# Designing a minibinder against glycerol-3-phosphate cytidylyltransferase

Glycerol-3-phosphate cytidylyltransferase is a bacterial enzyme that makes CDP-glycerol from CTP and glycerol 3-phosphate. The site considered here brought together strands, surrounding loops and several helices, with a mixture of aromatic and charged side chains.

Target sequence: MKKIITYGTFDLLHWGHIRLLERAKELGDHLTVVLSTDEFNQLKDKKAFHNYEQRKYLLEAIKHVDKVIPETSWNQKIADIQTNQIDIFVMGDDWKGQFDFLTPYCNVCYLERTKNISTTYIKQQLAGSIET

Starting binder, 72 residues: NREKFEKAIKKFEKFLKFALALLKNGIISKKSALKLNLKFKEKLSKSLSKEESILIIEEASSRMMFEMSDDQ

Folding the sequences together gives this model.
Amino acid sequence: MKKIITYGTFDLLHWGHIRLLERAKELGDHLTVVLSTDEFNQLKDKKAFHNYEQRKYLLEAIKHVDKVIPETSWNQKIADIQTNQIDIFVMGDDWKGQFDFLTPYCNVCYLERTKNISTTYIKQQLAGSIET
Amino acid sequence: NREKFEKAIKKFEKFLKFALALLKNGIISKKSALKLNLKFKEKLSKSLSKEESILIIEEASSRMMFEMSDDQ
């Protein structure tokens, strides 16, 4: 059984998120998503559009996602990998190299992001549409 | 050990604020900011124990991910 983990806020879910999660799941058998809490995002001076429970509810409805656990600190990745017996850590390839410190603990995989889509882009397009 | 680790975190926080200011003002690219983060993580790790170095590297990587993420 190969276990996969990935991290994020996953706010305003879009098809780029779904494609990443699908491709992450295809690397193994069980996908855990570690989802930033509202309190953790507030420490980073960031506020998601949907609160943690809403984002968790949405993620748990995705067939590729097997488990959702909270991200509450900067320093939980190694512990999460060990506690959940993770085989592969996955992030989008814009982070290539940034998580290579995890290689002693599991395989690290960077997946190509879906181009021309992001939560920021969607927010910007909606703001423009309202003004027009 | 806690005191030494906390001092290293404060140094990283000052570095991060400076790098983000450069990024916000268009002086450096996102790619350059991420590269600087890797170099700073390496520099900080040299003055710390193996355990402290791993924690600093993890925290620095997680903080940079948050600051630069617009899609994950």
């Amino acid at each position: 059984m190969k276990k996969i983990i990935t991290y994020g806020t996953f706010d305003l879910l879009h098809w780029g998120h779904i494609r990443l999660l699908e491709r992450a799941k295809e690397l193994g058998d069980h996908l855990t998503v570690v989802l930033s809490t509202d309190e953790f995002n507030q420490l980073k001076d960031k506020k998601a559009f949907h609160n943690y429970e809403q984002r968790k509810y949405l993620l748990e409805a995705i067939k590729h996602v097997d488990k959702v656990i909270p991200e509450t600190s900067w320093n939980q990745k190694i512990a999460d990998i060990q506690t959940n017996q993770i085989d592969i850590f996955v992030m989008g390839d814009d982070w290539k190299g940034q998580f290579d410190f995890l290689t002693p603990y599991c395989n690290v995989c960077y997946l190509e992001r879906t181009k021309n889509i992001s939560t920021t882009y969607i927010k910007q397009q909606l703001a423009g549409s309202i003004e027009t | 050990n806690r005191e030494k680790f906390e001092k290293a975190i404060k140094k990283f926080e000052k570095f991060l604020k400076f790098a983000l200011a450069l990024l916000k003002n268009g002086i450096i690219s996102k790619k350059s900011a991420l590269k600087l983060n890797l170099k700073f993580k390496e520099k900080l790790s040299k003055s710390l124990s193996k355990e402290e170095s791993i924690l600093i590297i993890e925290e620095a990587s997680s903080r940079m991910m948050f600051e630069m993420s617009d899609d994950q």

All structures and outcomes below were computed, not measured, so each change in binding reflects a prediction of how well the variant formed the interface.

The binder's helix 2 lay beside target D94, W95 and Q98. Its helix 3 ran from target N75 and F101, past W74, toward W95, and its C-terminal tail reached target residues T6 to F10, H14 and R113. Every step made one or two swaps in the binder and was compared with the working design, the best one up to that point.

## Helix 3 along the target's aromatic residues

Step 1 combined S61A with F66V and gave a predicted loss. Binder S61 had hydrogen bonded to the backbone of target Q98 and rested against F99 and F101, while binder F66 had lain against target K44, K46 and W74. Alanine lacks the hydroxyl and valine is much smaller than phenylalanine, so either swap could have been responsible. The variant had no reliable modelled pose, and the starting binder was retained.

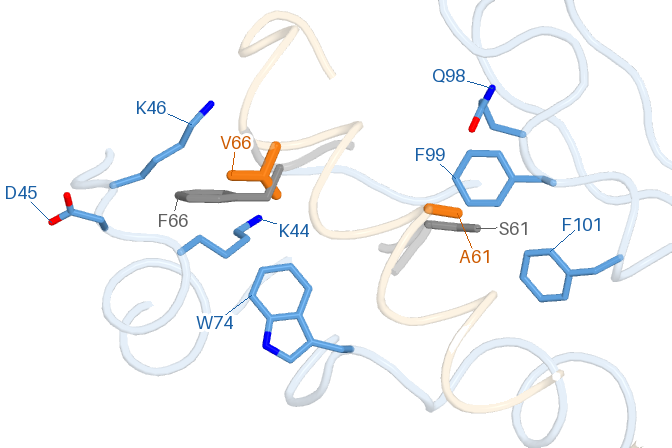
S61A and F66V near target K44, K46, W74, Q98, F99 and F101, with old side chains in gray, new ones in orange and target residues in blue. The close-ups each come from a single predicted structure, whose polar contacts are dashed; the text follows the consensus of the predictions, so the two can differ.

Step 2, L38Y with E59F, was expected to enhance affinity. Binder F59 kept the glutamate's contact with target W74 but gave up its hydrogen bonds to N75, which now bonded to the backbone of binder L55. Binder Y38 only grazed target Q98, where leucine had packed. An aromatic ring may have been a better neighbour for tryptophan than a carboxylate, although the swaps were not tested separately. Both entered the working design.

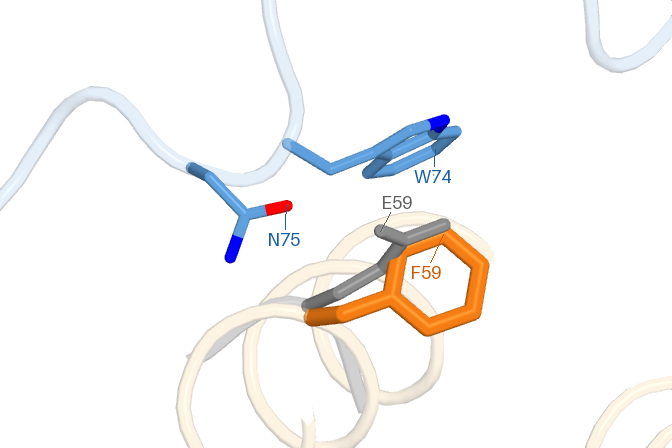
E59F beside target W74 and N75.

## The tail and the surface around target W95

Step 3 introduced I57N and Q72K, with a predicted loss. Binder N57 still touched target F101, but position 72 changed greatly. The glutamine had hydrogen bonded to target T6 and the backbones of Y7, T9 and G92 while packing against L20 and M91; lysine merely brushed T9. An amide both donates and accepts hydrogen bonds, whereas a lysine side chain only donates, which may explain the poor fit. Neither swap was kept.

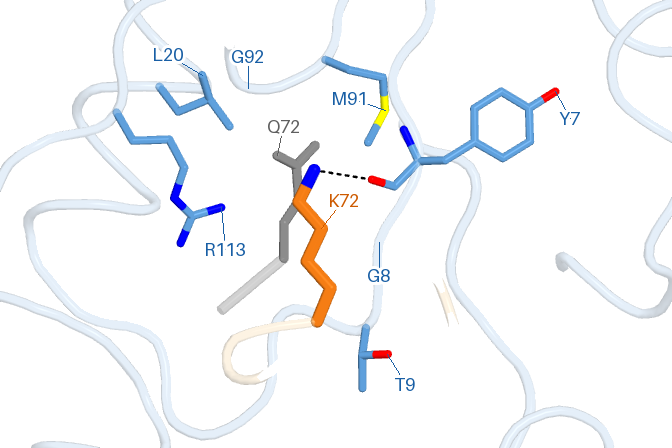
Q72K with target Y7, G8, T9, L20, M91, G92 and R113.

Step 4, M65F with M68L, produced a large predicted gain. Binder F65 occupied the methionine's place among target Y7, M91, W95 and F99 and also reached G8. Binder L68 stayed against target W95, and binder D71 gained a hydrogen bond to target H17. A rigid ring probably filled this aromatic pocket better than a flexible methionine, though the leucine may have contributed too. Both swaps were carried forward.

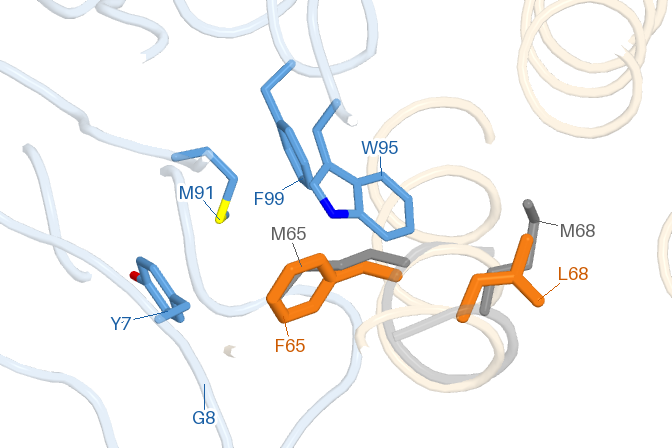
M65F and M68L among target Y7, G8, M91, W95 and F99.

Step 5 made the single swap S69I, which was expected to reduce affinity sharply. Binder S69, in the loop after helix 3, had been only lightly in touch with target K46 and W95. No dependable pose emerged for the isoleucine variant, so the cause was uncertain, but a branched hydrophobic side chain may have suited neither the loop's shape nor the nearby lysine. Serine stayed.

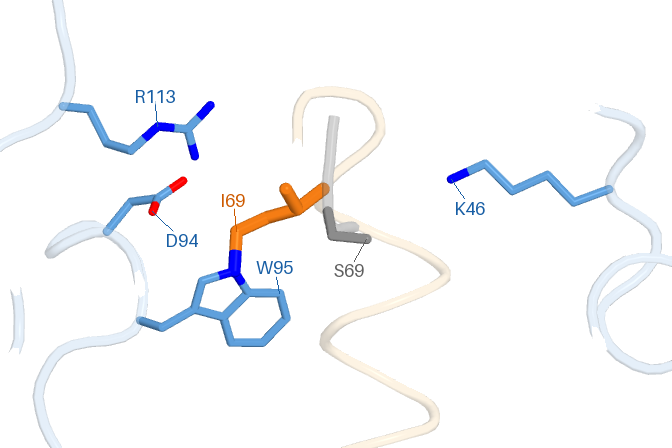
S69I near target K46, D94, W95 and R113.

For step 6, K30I with Q72L, the result was a predicted loss. Binder K30 had formed a salt bridge with target D94 and packed against W95, whereas I30 made no lasting contact. Binder L72 abandoned the glutamine's hydrogen bonds around target T6 to F10 and G92, and lay by D94, W95 and R113 instead. Both swaps removed polar interactions that a hydrocarbon side chain cannot supply, a likely reason for the decline. The pair was discarded.

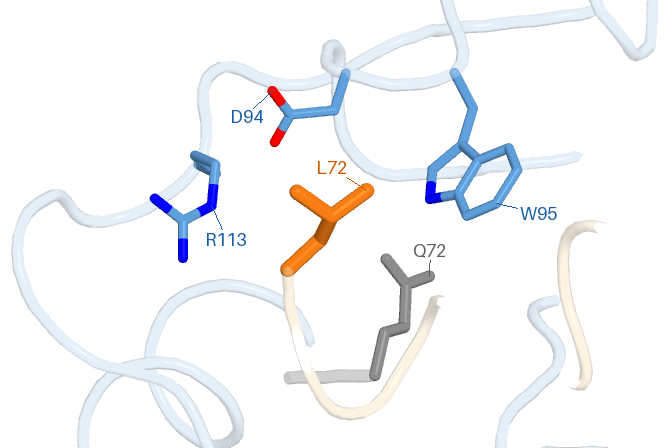
Q72L with target D94, W95 and R113, the old binder superimposed on the new pose.

Step 7 paired L34S with D71Y and brought a large predicted loss. Binder S34 kept a backbone hydrogen bond to target Q98 but lost the leucine's packing against W95 and Q98. Binder D71 had formed a salt bridge with target R113 and hydrogen bonds to H14, H17 and the T119 backbone; tyrosine made only a glancing contact with R113. The K30 salt bridge to target D94 also disappeared. Lost packing and lost charge pairing were both plausible causes, and the working design was unchanged.

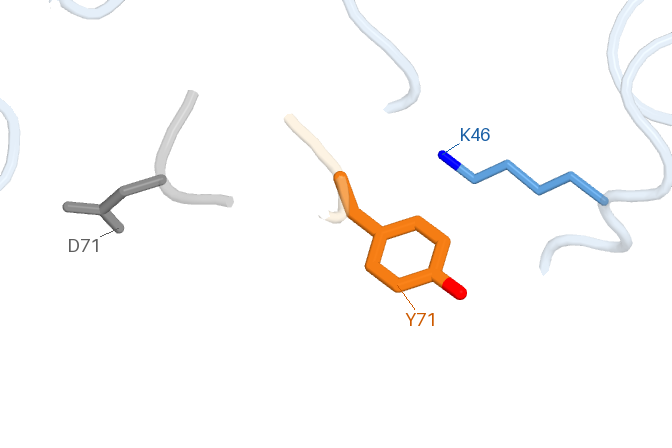
D71Y with target K46, the old binder superimposed on the new pose.

## From target F101 and W74 across to K46

A large predicted loss followed step 8, I57S with S62R. Binder I57 had packed against target F101. Binder S62 had sat against target W74, hydrogen bonding to its backbone and to K77. The variant could not be placed with confidence. Arginine may have crowded this spot and put a positive charge beside target K77, while serine offered F101 little hydrophobic surface. Both swaps were dropped.

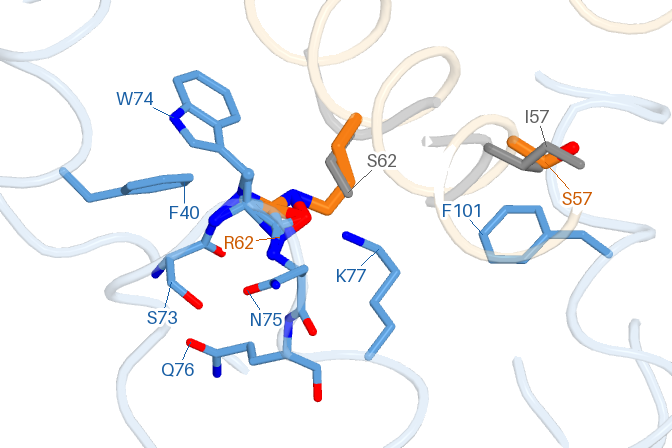
S62R and I57S near target F40, W74, N75, K77 and F101.

Step 9, E58D with D70S, was expected to reduce affinity greatly. Binder E58 had hydrogen bonded to the backbone of target Q76, K77 and I78, at the start of a helix, where exposed NH groups welcome an acceptor. Aspartate, one carbon shorter, lost those bonds and only packed against N75 and F101. Binder S70 likewise lost the aspartate's hydrogen bonds to target S118 and T120. With both regions disturbed, neither swap could be singled out, and neither was kept.

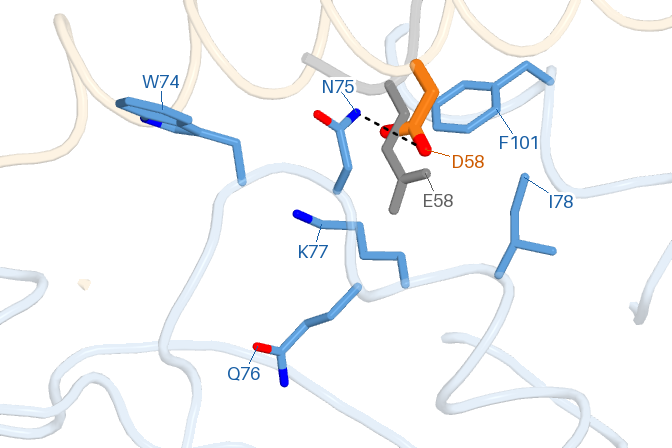
E58D beside target W74, N75, Q76, K77, I78 and F101.

In step 10, I57T and L68Q together gave a large predicted loss. Binder I57 and L68 had rested against target F101 and W95, respectively, and both replacements were more polar. Weaker hydrophobic packing against these rings was a reasonable inference, but there was no trustworthy pose to confirm it. The working design kept its isoleucine and leucine.

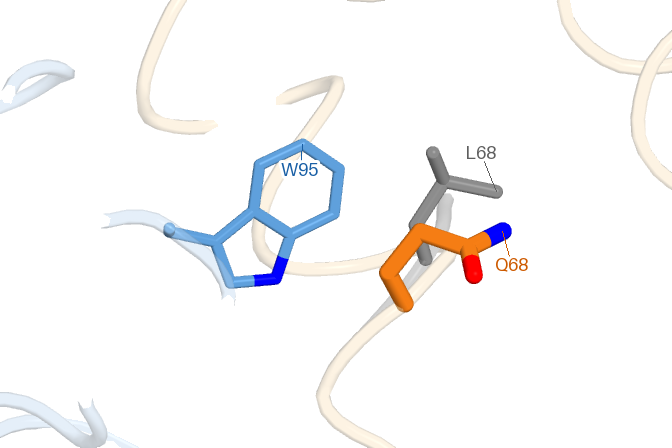
L68Q next to target W95.

Step 11, F59M with F66A, was also expected to reduce affinity substantially. Binder F59 had packed against target W74, and binder F66 had spanned target F40, N41, K44, K46 and W74. The swaps removed both rings from around the tryptophan, and alanine could hardly have covered so broad a surface. That explanation remained tentative because the modelled pose was unreliable. Both phenylalanines stayed.

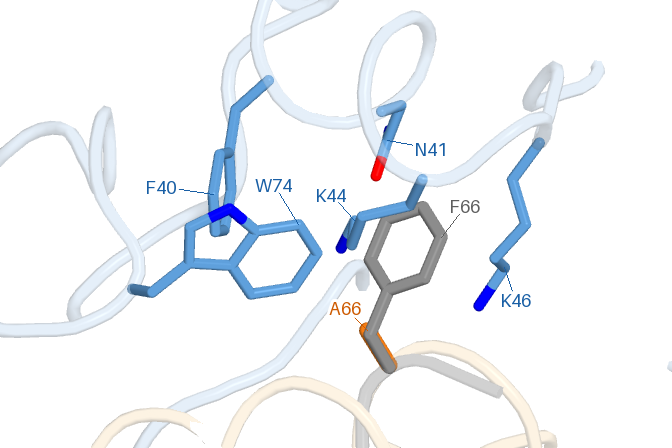
F66A among target F40, N41, K44, K46 and W74.

Step 12 changed one residue, S69E, for a predicted gain. Where serine had only skimmed target K46 and W95, binder E69 formed a salt bridge with K46 and a hydrogen bond to T9. These apparently outweighed the loss of the bond between binder D71 and target H17. Set beside S69I, the result suggested that this position rewarded polar reach and negative charge rather than bulk alone. E69 joined the working design.

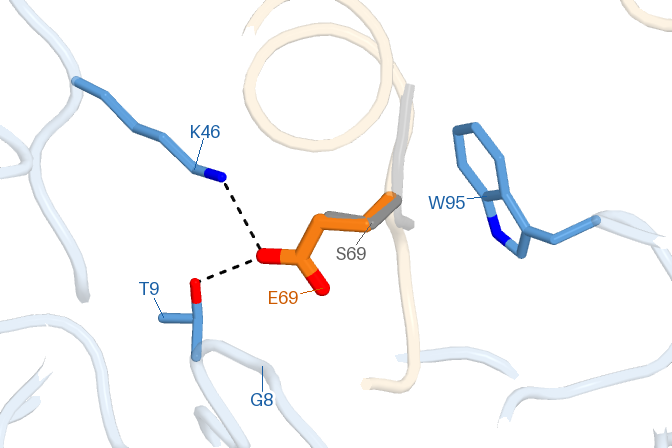
S69E with target G8, T9, K46 and W95.

## Helices 2 and 3 near target W95, K77 and K46

Step 13 combined L34R with E58Q and gave a large predicted loss. Binder R34 shifted from the leucine's contacts with target W95 and Q98 to D94 and W95, and binder K30 lost both its salt bridge to D94 and its packing on W95. Binder Q58 still hydrogen bonded to the target backbone, now at N75, K77 and I78. The arginine may have displaced K30, but this pair alone could not apportion the loss. It was set aside.

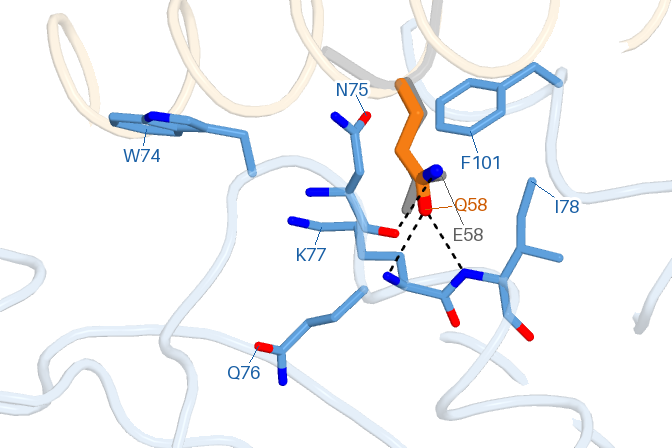
E58Q beside target W74, N75, Q76, K77, I78 and F101.

On its own, E58W in step 14 was expected to reduce affinity severely. The variant yielded no credible pose. Tryptophan cannot accept hydrogen bonds as glutamate had from the backbone of target Q76 to I78, and its ring was probably too bulky for the start of that helix. E58 was retained.

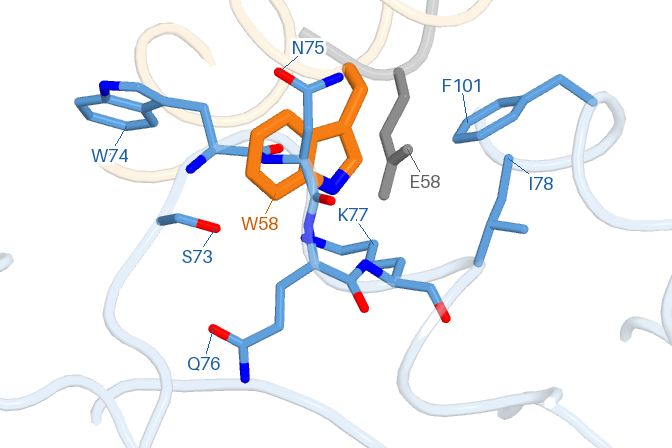
E58W near target N75, Q76, K77, I78 and F101, the variant superimposed on the earlier design's pose.

Step 15, E58Q with S62T, left predicted affinity essentially unchanged. Binder Q58 hydrogen bonded to the backbone of target N75, K77 and I78 and preserved the glutamate's packing. Binder T62 reproduced the serine's contacts with target W74 and K77. Unless the swaps offset each other, length and hydrogen bonding mattered more than charge at position 58, which pointed toward L34R as the main liability in step 13. The working design stayed as it was.

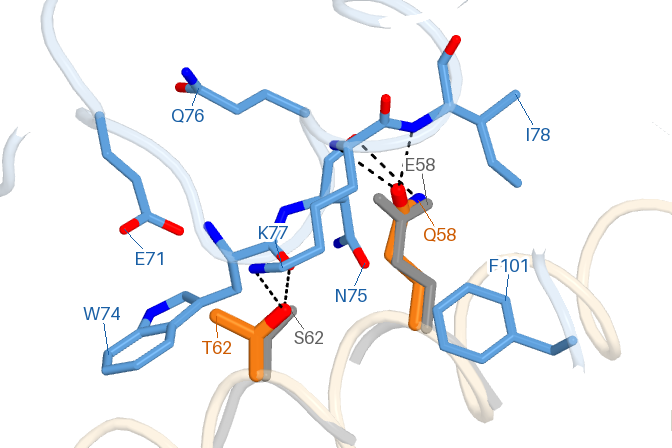
E58Q and S62T near target W74, N75, Q76, K77, I78 and F101.

Step 16, L34R with F66V, resulted in a predicted loss. Binder R34 again lay against target D94 and W95, and binder K30 again lost its contacts with them. Binder V66 still touched target F40, K44 and W74, but no longer N41 or K46. Either change could have contributed, and the contacts did not explain why this loss was smaller than that of step 13. Neither swap was adopted.

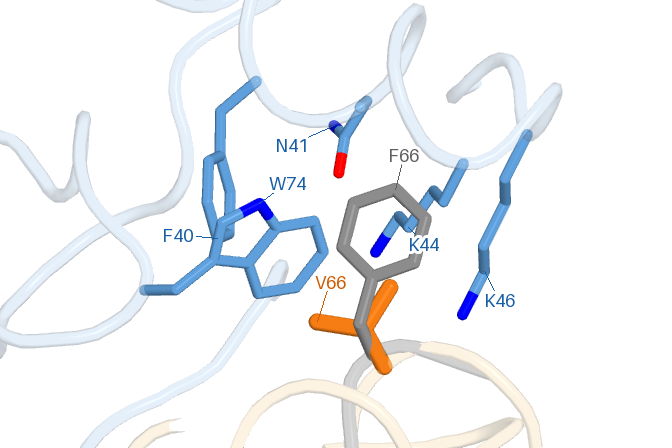
F66V among target F40, N41, K44, K46 and W74.

## What this target wants from a binder

The best design came from step 12 and carried L38Y, E59F, M65F, M68L and S69E. It showed a large predicted gain over the starting binder, with a confidently modelled interface.

Final binder: NREKFEKAIKKFEKFLKFALALLKNGIISKKSALKLNYKFKEKLSKSLSKEESILIIEFASSRMFFELEDDQ

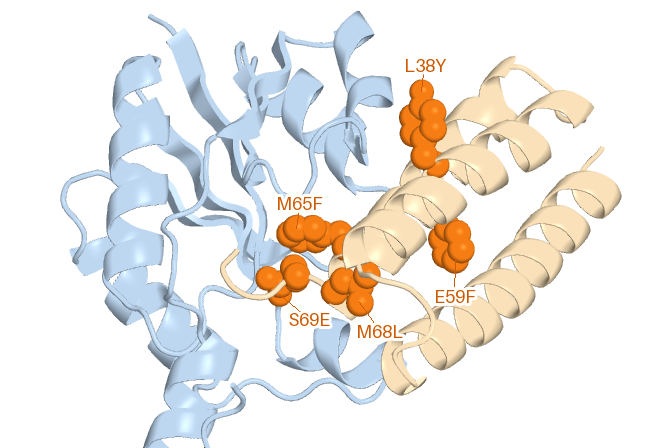
The whole final complex, with the target in pale blue, the binder in pale orange and side chains that differ from the start as orange spheres.

The predictions favored a hydrophobic face on helix 3: binder F65 in the pocket of target Y7, M91, W95 and F99, binder F59 and F66 beside target W74, and binder I57 and L68 against target F101 and W95. On helix 2, they favored L34 against target W95 and Q98, with K30 free to pair with target D94.

Around that face, they favored polar side chains of the right length. Binder position 58 suited glutamate, or apparently glutamine, reaching the backbone at target K77 and I78, and positions 61 and 62 suited small hydroxyl side chains. In the tail, binder E69 paired with target K46 and binder D71 with target R113, while binder D70 bonded to target S118 and T120 and binder Q72 to the target's strand residues.

The clearest things to avoid, each modelled alone, were tryptophan at binder position 58 and isoleucine at 69. Evidence from paired swaps also argued against arginine at 34 or 62, aspartate at 58, smaller side chains at 66, polar ones at 57 or 68, and replacing the hydrogen-bonding residues at 70 to 72.